The target is a YhcH/YjgK/YiaL family protein from Lactobacillales, possibly a single domain of it. The binder is a 123-residue nanobody, numbered sequentially rather than by an antibody scheme.

Target sequence: MIISKVENLGTYQKVNPYMKELLAFFENHDWRELPEGEIPIAGDKVFGNCFNYVADGVAGDFFETHYKYLDVHLVVENTEDMAVSTKDSTTVSKAYDEEKDIEFHQGQVEQLVHLKPGDCLITFPEDLHQPKVRVNDKVVKKAVFKLAIK

Starting design: QVQLQESGGGLVQPGGSLRLSCAASGFTSDDYKDNWVRQAPGEGREWVSSINSDGSKTYYADSVKGRFTIARDNVKNTLYLLMDSLKSDDTAVYYCAREVYRDRPSTYISTSWGQGTQVTVSS

Structure prediction before any mutation:
């Protein structure tokens, strides 16, 4: 996993062939002003969604991972904690769903990541993650971007 | 798409009670969570309570725990918030919200919001 400020994502351009498309998007759009809804960037290679949600999770409730896309989690308003683990510390609880690109695990929390507005977390398939861990009683505004792995 | 409509707000004295309702209509999957969220003037949206789609799990903010009760009627597709022991700090516009988990990608949430109903607690 990679933790970065959104303005520093350019340092990580080479971690994915499509990162340049996301970087260009942020050069042309103020992330602080992202509207709720789908964010088309580069077809099925790079896209996102901005949404408001209520964080109610307890760290360790579940973990998920993806195999077709990596995630870039950007907190826009309020704060979010994300729990992170590995396959070595977890057991599959729901088998991989190819259509949804998701596999669920249960197990031990290895890391807890604190995200403030402008913080990004990049998760790869080895980074089993639980978003929506509650920090406070305020609504979170968040964007999640998907970058195709191949 | 789901549509949400709140009702039951109003003016109440401190220590009073209200019941809010949220009627849901339109298409829903079984993979969702319903919420009550409130917003006081000049403040951000504050989470109040949540309930899962089958009603088996409920969650409350610390500020309302023991005073508010969330419930649902899946036959009527209606969400409720029973508010007891109301305080002036509970004055806000109350919204119901449905978080529907998208089938692709899985971390993708679609949230539908109601229009809100005003609750005013004033002596």
């Amino acid at each position: 996993m990679i933790i970065s400020k959104v303005e520093n994502l350019g340092t990580y351009q080479k971690v994915n062939p499509y990162m340049k498309e996301l970087l260009a998007f942020f050069e042309n759009h103020d992330w602080r002003e992202l509207p709720e809804g789908e964010i088309p960037i580069a077809g099925d290679k790079v896209f996102g969604n901005c949404f408001n949600y209520v964080a109610d999770g307890v760290a360790g409730d579940f973990f998920e991972t993806h195999y077709k896309y990596l995630d870039v989690h950007l907190v826009v308003e309020n704060t979010e904690d994300m729990a992170v683990s590995t396959k070595d510390s977890t057991t599959v609880s729901k088998a991989y769903d190819e259509e949804k690109d998701i596999e669920f695990h249960q197990g031990q929390v290895e890391q807890l990541v604190h995200l403030k507005p402008g913080d990004c977390l990049i998760t790869f398939p080895e980074d089993l993650h639980q978003p929506k861990v509650r920090v406070n009683d305020k609504v979170v505004k968040k964007a999640v971007f998907k970058l195709a792995i191949k | 798409q789901v549509q949400l409509q709140e009702s039951g707000g109003g003016l109440v004295q401190p220590g009073g009670s209200l019941r809010l309702s949220c009627a849901a209509s339109g298409f829903t999957s079984d993979d969702y969570k319903d919420n009550w969220v409130r917003q006081a003037p000049g403040e951000g949206r504050e989470w109040v309570s949540s309930i899962n789609s089958d009603g088996s799990k409920t969650y409350y903010a610390d500020s309302v725990k023991g005073r508010f009760t969330i419930a649902r009627d899946n036959v009527k597709n209606t969400l409720y918030l029973l508010m007891d022991s109301l305080k002036s700090d509970d004055t806000a516009v109350y919204y119901c919200a449905r978080e529907v988990y998208r089938d692709r990608p899985s971390t993708y949430i679609s949230t539908s919001w109601g229009q809100g109903t005003q609750v005013t607690v004033s002596s």

The nanobody sits on the target through both framework and loops. Framework R45 and W47 make backbone hydrogen bonds with target V139 and D137, and K33 in CDR1 forms a salt bridge with target D56. CDR3 runs along the target strand from N49 to Y53 and reaches target H66, K100 and K146.

All structures here, and every gain, loss or neutral result, are computational estimates rather than measurements. Each trial mutates the current lead, initially the starting design, and is compared with it.

## Trial 1: Y108F

Binder Y108, in CDR3, rests against target E38 and N49. On this prediction, Y108F would leave binding about the same. The phenylalanine contacts target F47, G48, N49, V144 and K146, suggesting that the hydroxyl is dispensable. The mutation is not kept.

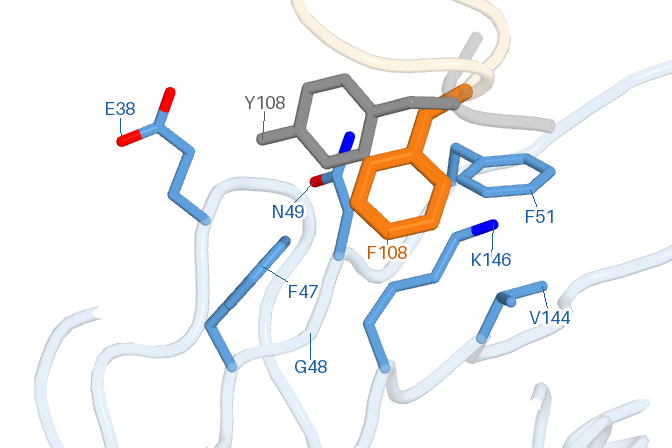
Y108F, with the old side chain gray, the new one orange, and target residues including E38, F47, N49 and K146 blue. Each close-up shows one of several predicted models, with close polar atoms joined by dashes; the text follows the consensus of the predictions, so the two can differ.

## Trial 2: S106I

Binder S106, in CDR3, hydrogen-bonds to target H66 and pairs backbones with target K100. With S106I, the binder is predicted to hold the target less firmly. No reliable pose emerges; a branched, nonpolar side chain may suit this polar spot poorly. The current lead stands.

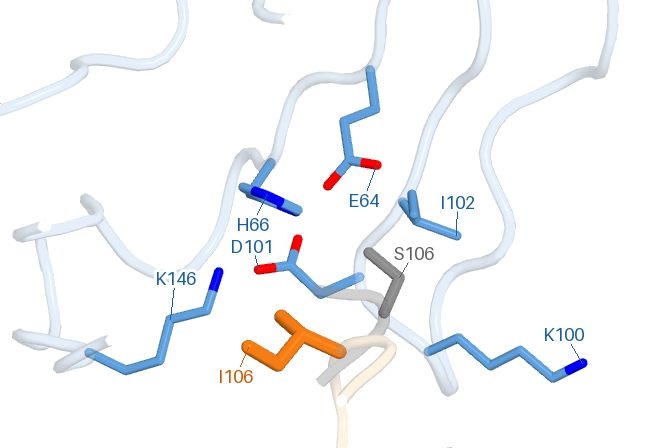
S106I near target H66, K100 and D101.

## Trial 3: T111S

Binder T111, late in CDR3, hydrogen-bonds to the backbone of target N52. The T111S variant's predicted affinity decreases sharply, and it is dropped. Its placement is uncertain, and since serine retains a hydroxyl, the contacts do not explain the loss.

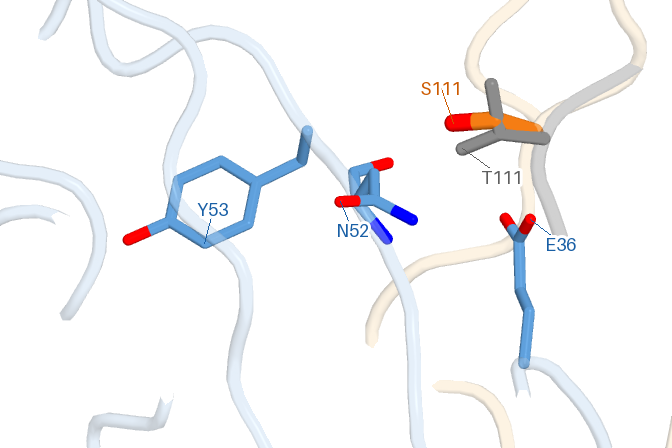
T111S laid onto the earlier design's pose, beside target E36, N52 and Y53.

## Trial 4: N35I

Binder N35, in CDR1, lies against target V54. The N35I change has little effect on computed affinity and is not kept. Isoleucine only grazes target V54, and binder I109 loses its backbone hydrogen bond to target N49, so neither contact appears decisive.

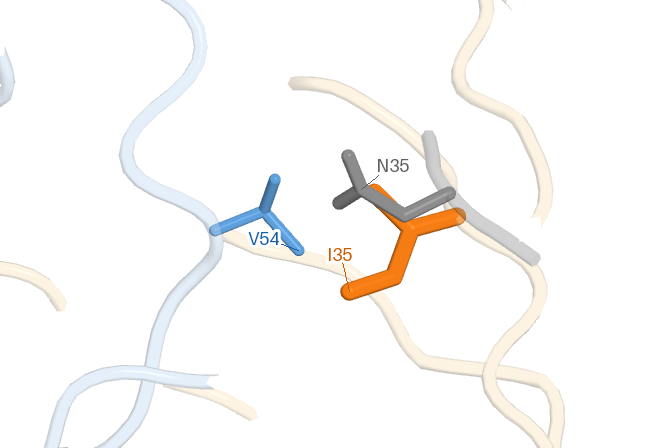
N35I beside target V54.

## Trial 5: S50Y/P105Y/I109N

Binder S50, in CDR2, grazes target V54 and D56. In CDR3, P105 brushes target F47, K100 and K146, while I109 contacts target F51 and K132 and bonds through its backbone to target N49. These mutations are predicted to make binding much weaker and are discarded. The pose is unresolved. Losing nonpolar contact with target F51 could contribute, but no mutation is isolated.

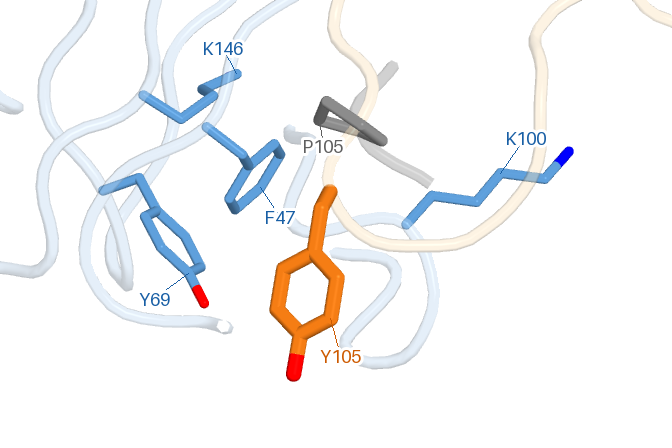
P105Y among target F47, Y69, K100 and K146.

## Trial 6: R102I/D103E/Y108F

In CDR3, R102 forms a salt bridge with target E38, D103 scarcely reaches target K100, and Y108 meets target E38 and N49. With these mutations, the binder is predicted to hold the target far more firmly, and the variant becomes the current lead.

Binder I102 rests on target E38, E103 forms a salt bridge with target K100, and F108 covers target F47, G48, N49 and K146. Binder R104 gains a salt bridge with target E99, and P105 and S106 settle against target Y69. Hydrogen bonds from Y101 to target K132 and from the S106 backbone to target K100 disappear.

Glutamate's extra reach plausibly helps. Y108F alone is neutral, which points to the other mutations or to the combination.

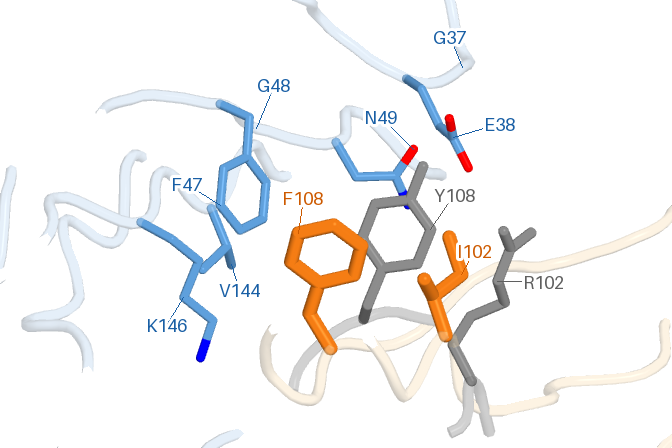
Y108F and R102I with target E38, F47, N49 and K146.

## Trial 7: I102P/S106Y/T107D

Binder I102 touches target E38, and S106 now hydrogen-bonds to target D101 and K146. Neighboring T107 bonds to target K100 and K146 and touches target I102. The variant's predicted affinity falls steeply, so the current lead stays.

In a shifted pose, P102 has no lasting contact and Y106 only skims the target. D107 forms a salt bridge with target K146 but lies near target E64 and D71, where like charges may repel.

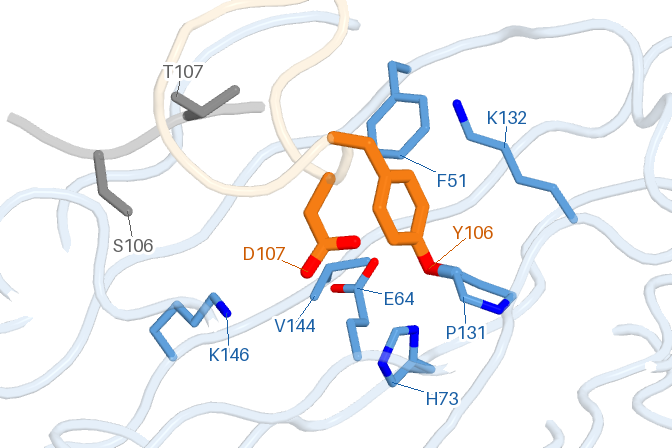
T107D and S106Y near target E64, K132 and K146, with the old binder laid onto the new pose.

## Trial 8: S106D/S110G/T111A

In CDR3, S106 bonds to target D101 and K146, S110 grazes target N49, and T111 bonds to the target N52 backbone. Together, the changes greatly decrease computed affinity and are dropped. The model cannot place this variant reliably. Aspartate might repel target D101, and alanine has no hydroxyl to offer, but these effects are not separated.

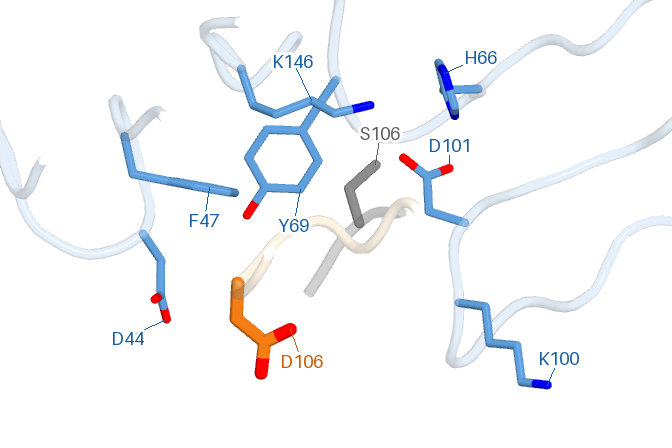
S106D laid onto the earlier design's pose, near target Y69, D101 and K146.

## Trial 9: I102S/E103R/T107Q

Binder I102 meets target E38, while E103 and T107 both engage target K100. On this prediction, the mutations would make binding far weaker, and none is kept. No dependable pose results, though arginine facing that lysine could turn attraction into repulsion.

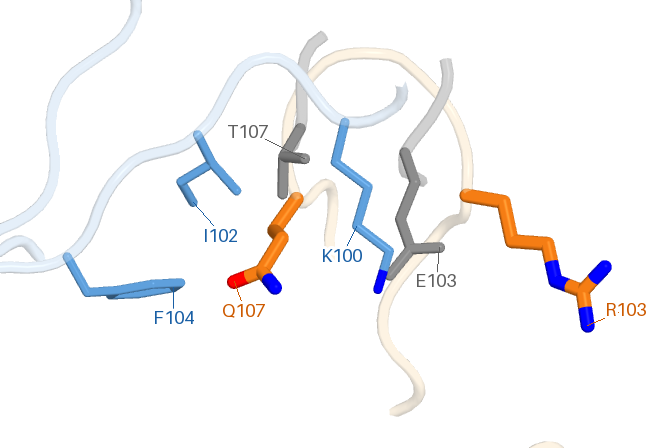
T107Q and E103R beside target K100, I102 and F104.

## Trial 10: E99W/E103D/T111I

In CDR3, E99 and E103 form salt bridges with target K132 and K100, while E99 and T111 bond to the target backbone at V54 and N52. With these mutations, the binder is expected to hold the target much less firmly, and they are discarded. The binding mode is unclear; bulky nonpolar residues at 99 and 111 probably cannot replace those polar links.

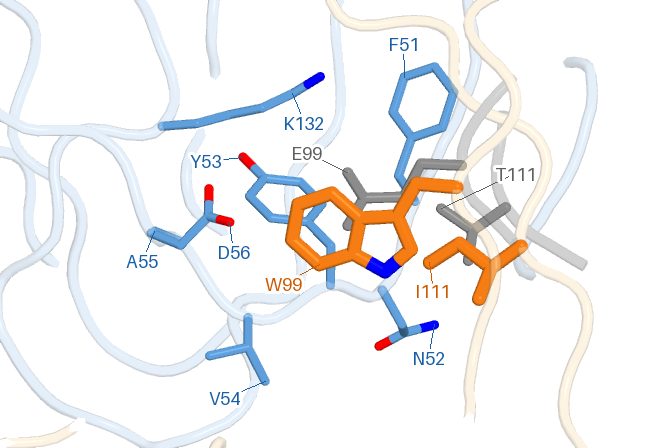
E99W and T111I with target N52, Y53, V54 and K132.

## Trial 11: F108H

Binder F108 lies across target F47, G48, N49 and K146. The F108H variant's predicted affinity drops heavily, so phenylalanine stays. No trustworthy pose is found. Since tyrosine and phenylalanine both serve in the starting design, histidine may be too small or too polar a ring for this patch.

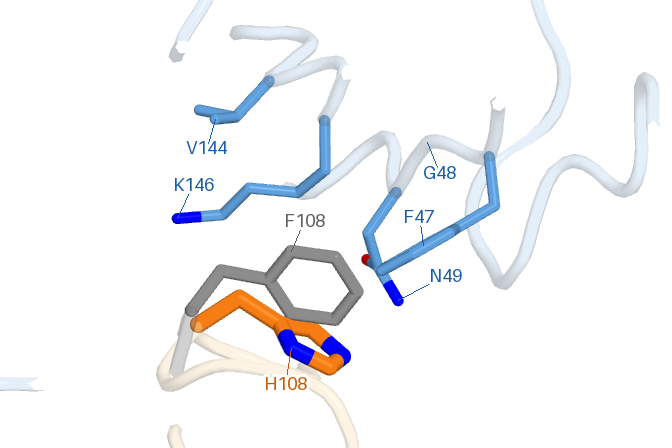
F108H among target F47, N49, V144 and K146.

## Trial 12: P105A

Binder P105 nestles against target F47 and Y69. The P105A change greatly lowers modelled affinity and is dropped. The variant has no well-defined placement. Proline may both fit these aromatic rings and restrain the loop in a way alanine cannot.

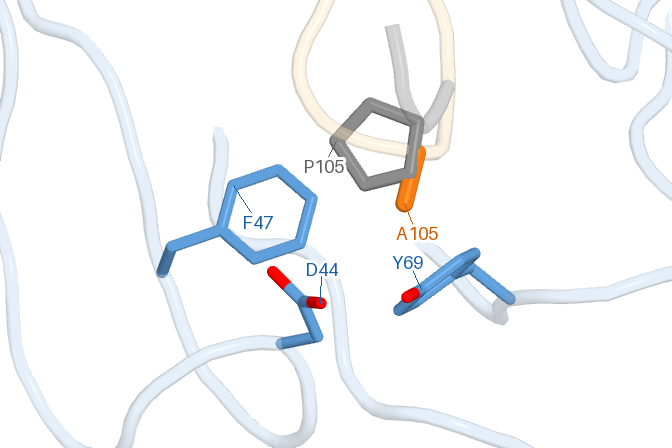
P105A beside target D44, F47 and Y69.

## Trial 13: E103N/P105L/S110I

Binder E103 pairs with target K100, P105 contacts target F47 and Y69, and S110 brushes target N49. Binding is predicted to be little different with these mutations, and the current lead stands.

The pose moves. N103 touches target K100 without a salt bridge, L105 meets target N49 and F51, and I110 contacts target Y53 and pairs backbones with target N52. Binder R104 gains a salt bridge with target E38. These new contacts may offset the lost ones.

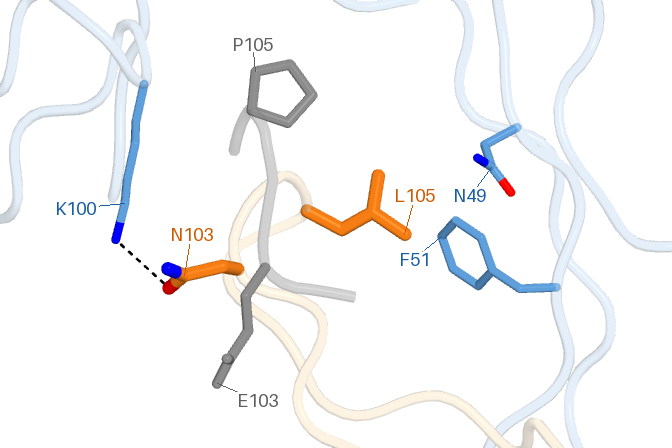
P105L and E103N near target N49, F51 and K100, with the old binder laid onto the new pose.

## Trial 14: T111S

Binder T111 still hydrogen-bonds to the target N52 backbone, now in a loop carrying R102I/D103E/Y108F. With T111S, the binder is predicted to hold the target more firmly, and this variant becomes the current lead.

Serine keeps the bond. Binder I102 gains contact with target N49, while binder E99 and I109 lose hydrogen bonds to target V54 and N49. These contacts do not clearly explain the gain, but the contrast with trial 3 suggests that the surrounding loop determines the effect.

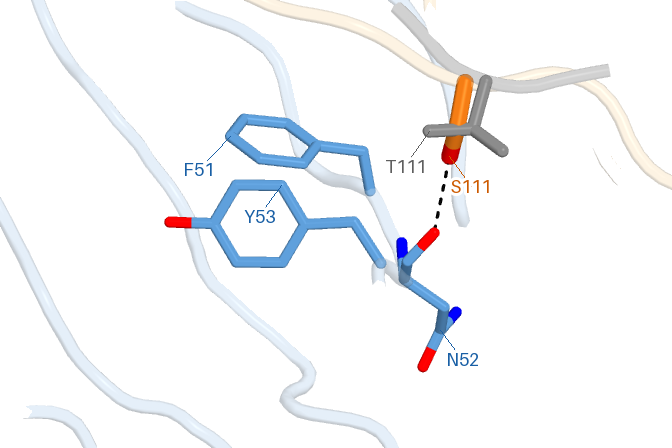
T111S beside target F51, N52 and Y53.

## Trial 15: Y32H/E103P/T107H

Binder Y32, in CDR1, has no consistent target contact. E103 forms a salt bridge with target K100, whose backbone also bonds to the T107 hydroxyl. The variant's predicted affinity decreases sharply, and it is set aside.

H32 stays off the target. P103 and H107 still touch target K100, but both side-chain bonds are gone. Those losses, or proline's constraint on the loop, may be responsible.

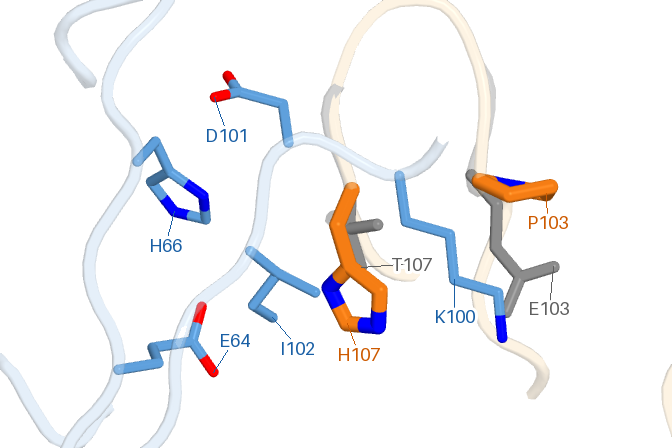
T107H and E103P near target H66, K100 and I102.

## Trial 16: S50Y/E103W/S111N

Binder S50 skims target D56, E103 pairs with target K100, and S111 bonds to the target N52 backbone. The changes leave computed affinity roughly unaltered and are not carried forward.

Y50 leans on target D56 and W103 on target K100, while N111 touches target Y53 and bonds to the target V54 backbone. Binder R45 loses its hydrogen bond to target N52. Added packing may compensate for the missing polar links.

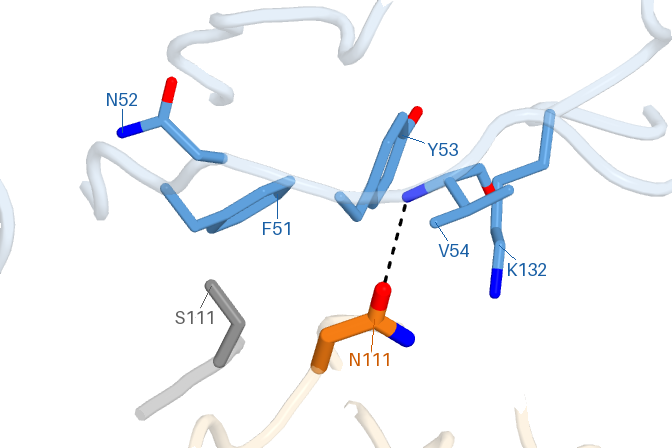
S111N with target N52, Y53 and V54.

## Trial 17: T107N/F108M/S110G

Binder T107 bonds to target K100 and K146, F108 covers target F47, N49 and K146, and S110 now hydrogen-bonds to target N49. On this prediction, the mutations would make binding weaker, so the current lead stays.

The binder repositions. N107 touches target K100 and I102 without hydrogen bonds, M108 moves to target F51 and V144, and G110 makes only glancing contact. Binder E99 also loses its salt bridge with target K132. The loss of polar anchors is a plausible cause.

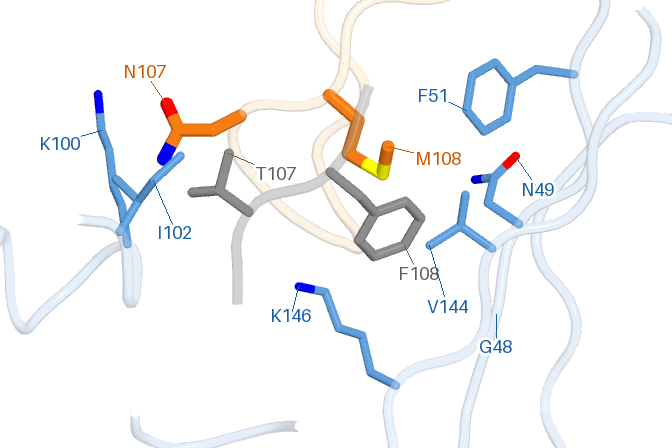
T107N and F108M near target F51, K100 and V144.

## Trial 18: K33R/P105H/S111T

Binder K33 pairs with target D56 close to target K132, P105 meets target F47 and Y69, and S111 bonds to target N52. With these mutations, the binder is predicted to hold the target far less firmly, and none is kept. No convincing pose appears. S111T undoes the gain of trial 14 and histidine may fit poorly at 105, but each mutation's share is unknown.

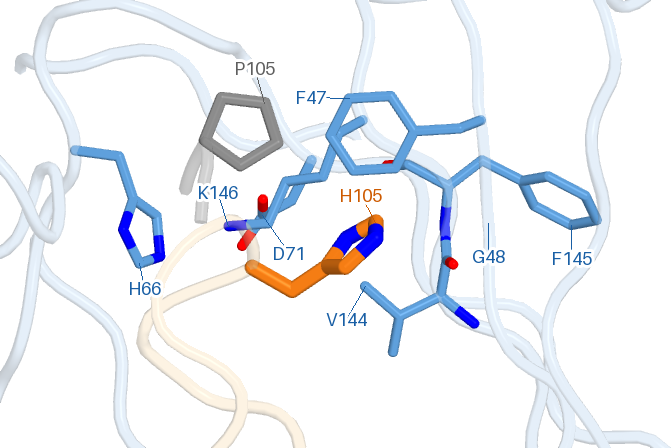
P105H laid onto the earlier design's pose, near target F47, H66 and K146.

## The final design and what the target favors

The best design is the lead from trial 14, carrying R102I/D103E/Y108F/T111S. Its predicted binding is far better than the starting design's, and its interface is modelled with confidence.

Final sequence: QVQLQESGGGLVQPGGSLRLSCAASGFTSDDYKDNWVRQAPGEGREWVSSINSDGSKTYYADSVKGRFTIARDNVKNTLYLLMDSLKSDDTAVYYCAREVYIERPSTFISSSWGQGTQVTVSS

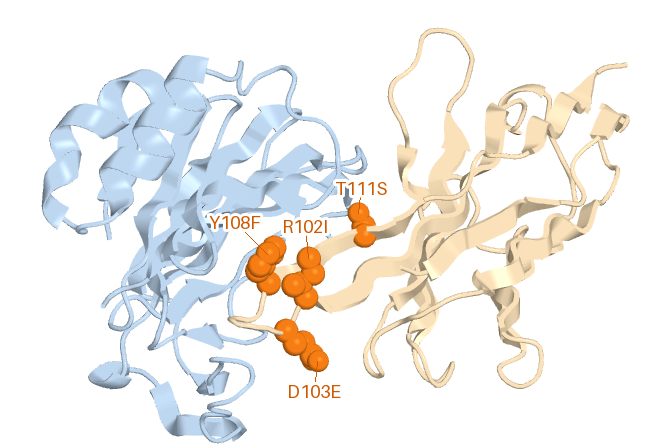
The final complex, with the target pale blue, the binder pale orange, and side chains that differ from the start as orange spheres.

The predictions favor a CDR3 that links the target strand around N49 and N52 to the target loop around K100. Its nonpolar contacts come from P105 against target F47 and Y69, a phenyl ring at 108 over target F47 and N49, and I109 against target F51 and Y53. Small hydroxyl residues at binder positions 106, 107 and 111 supply hydrogen bonds, with the choice of serine or threonine at 111 depending on the rest of the loop.

Around these, binder K33, E99, E103 and R104 complement target D56, K132, K100 and E99, respectively. The salt bridge at 103 and the proline at 105 can be traded away when other contacts form, though without predicted gain. Framework V37, R45, W47 and W113 line the target around N52, V54, D137 and V139, and remain untested.

The predictions most directly disfavor alanine at binder position 105, isoleucine at 106 and histidine at 108. More tentatively, since the evidence comes from combined mutations, they argue against replacing T107, putting acidic residues at 106 or 107, or facing target K100 with a positive charge.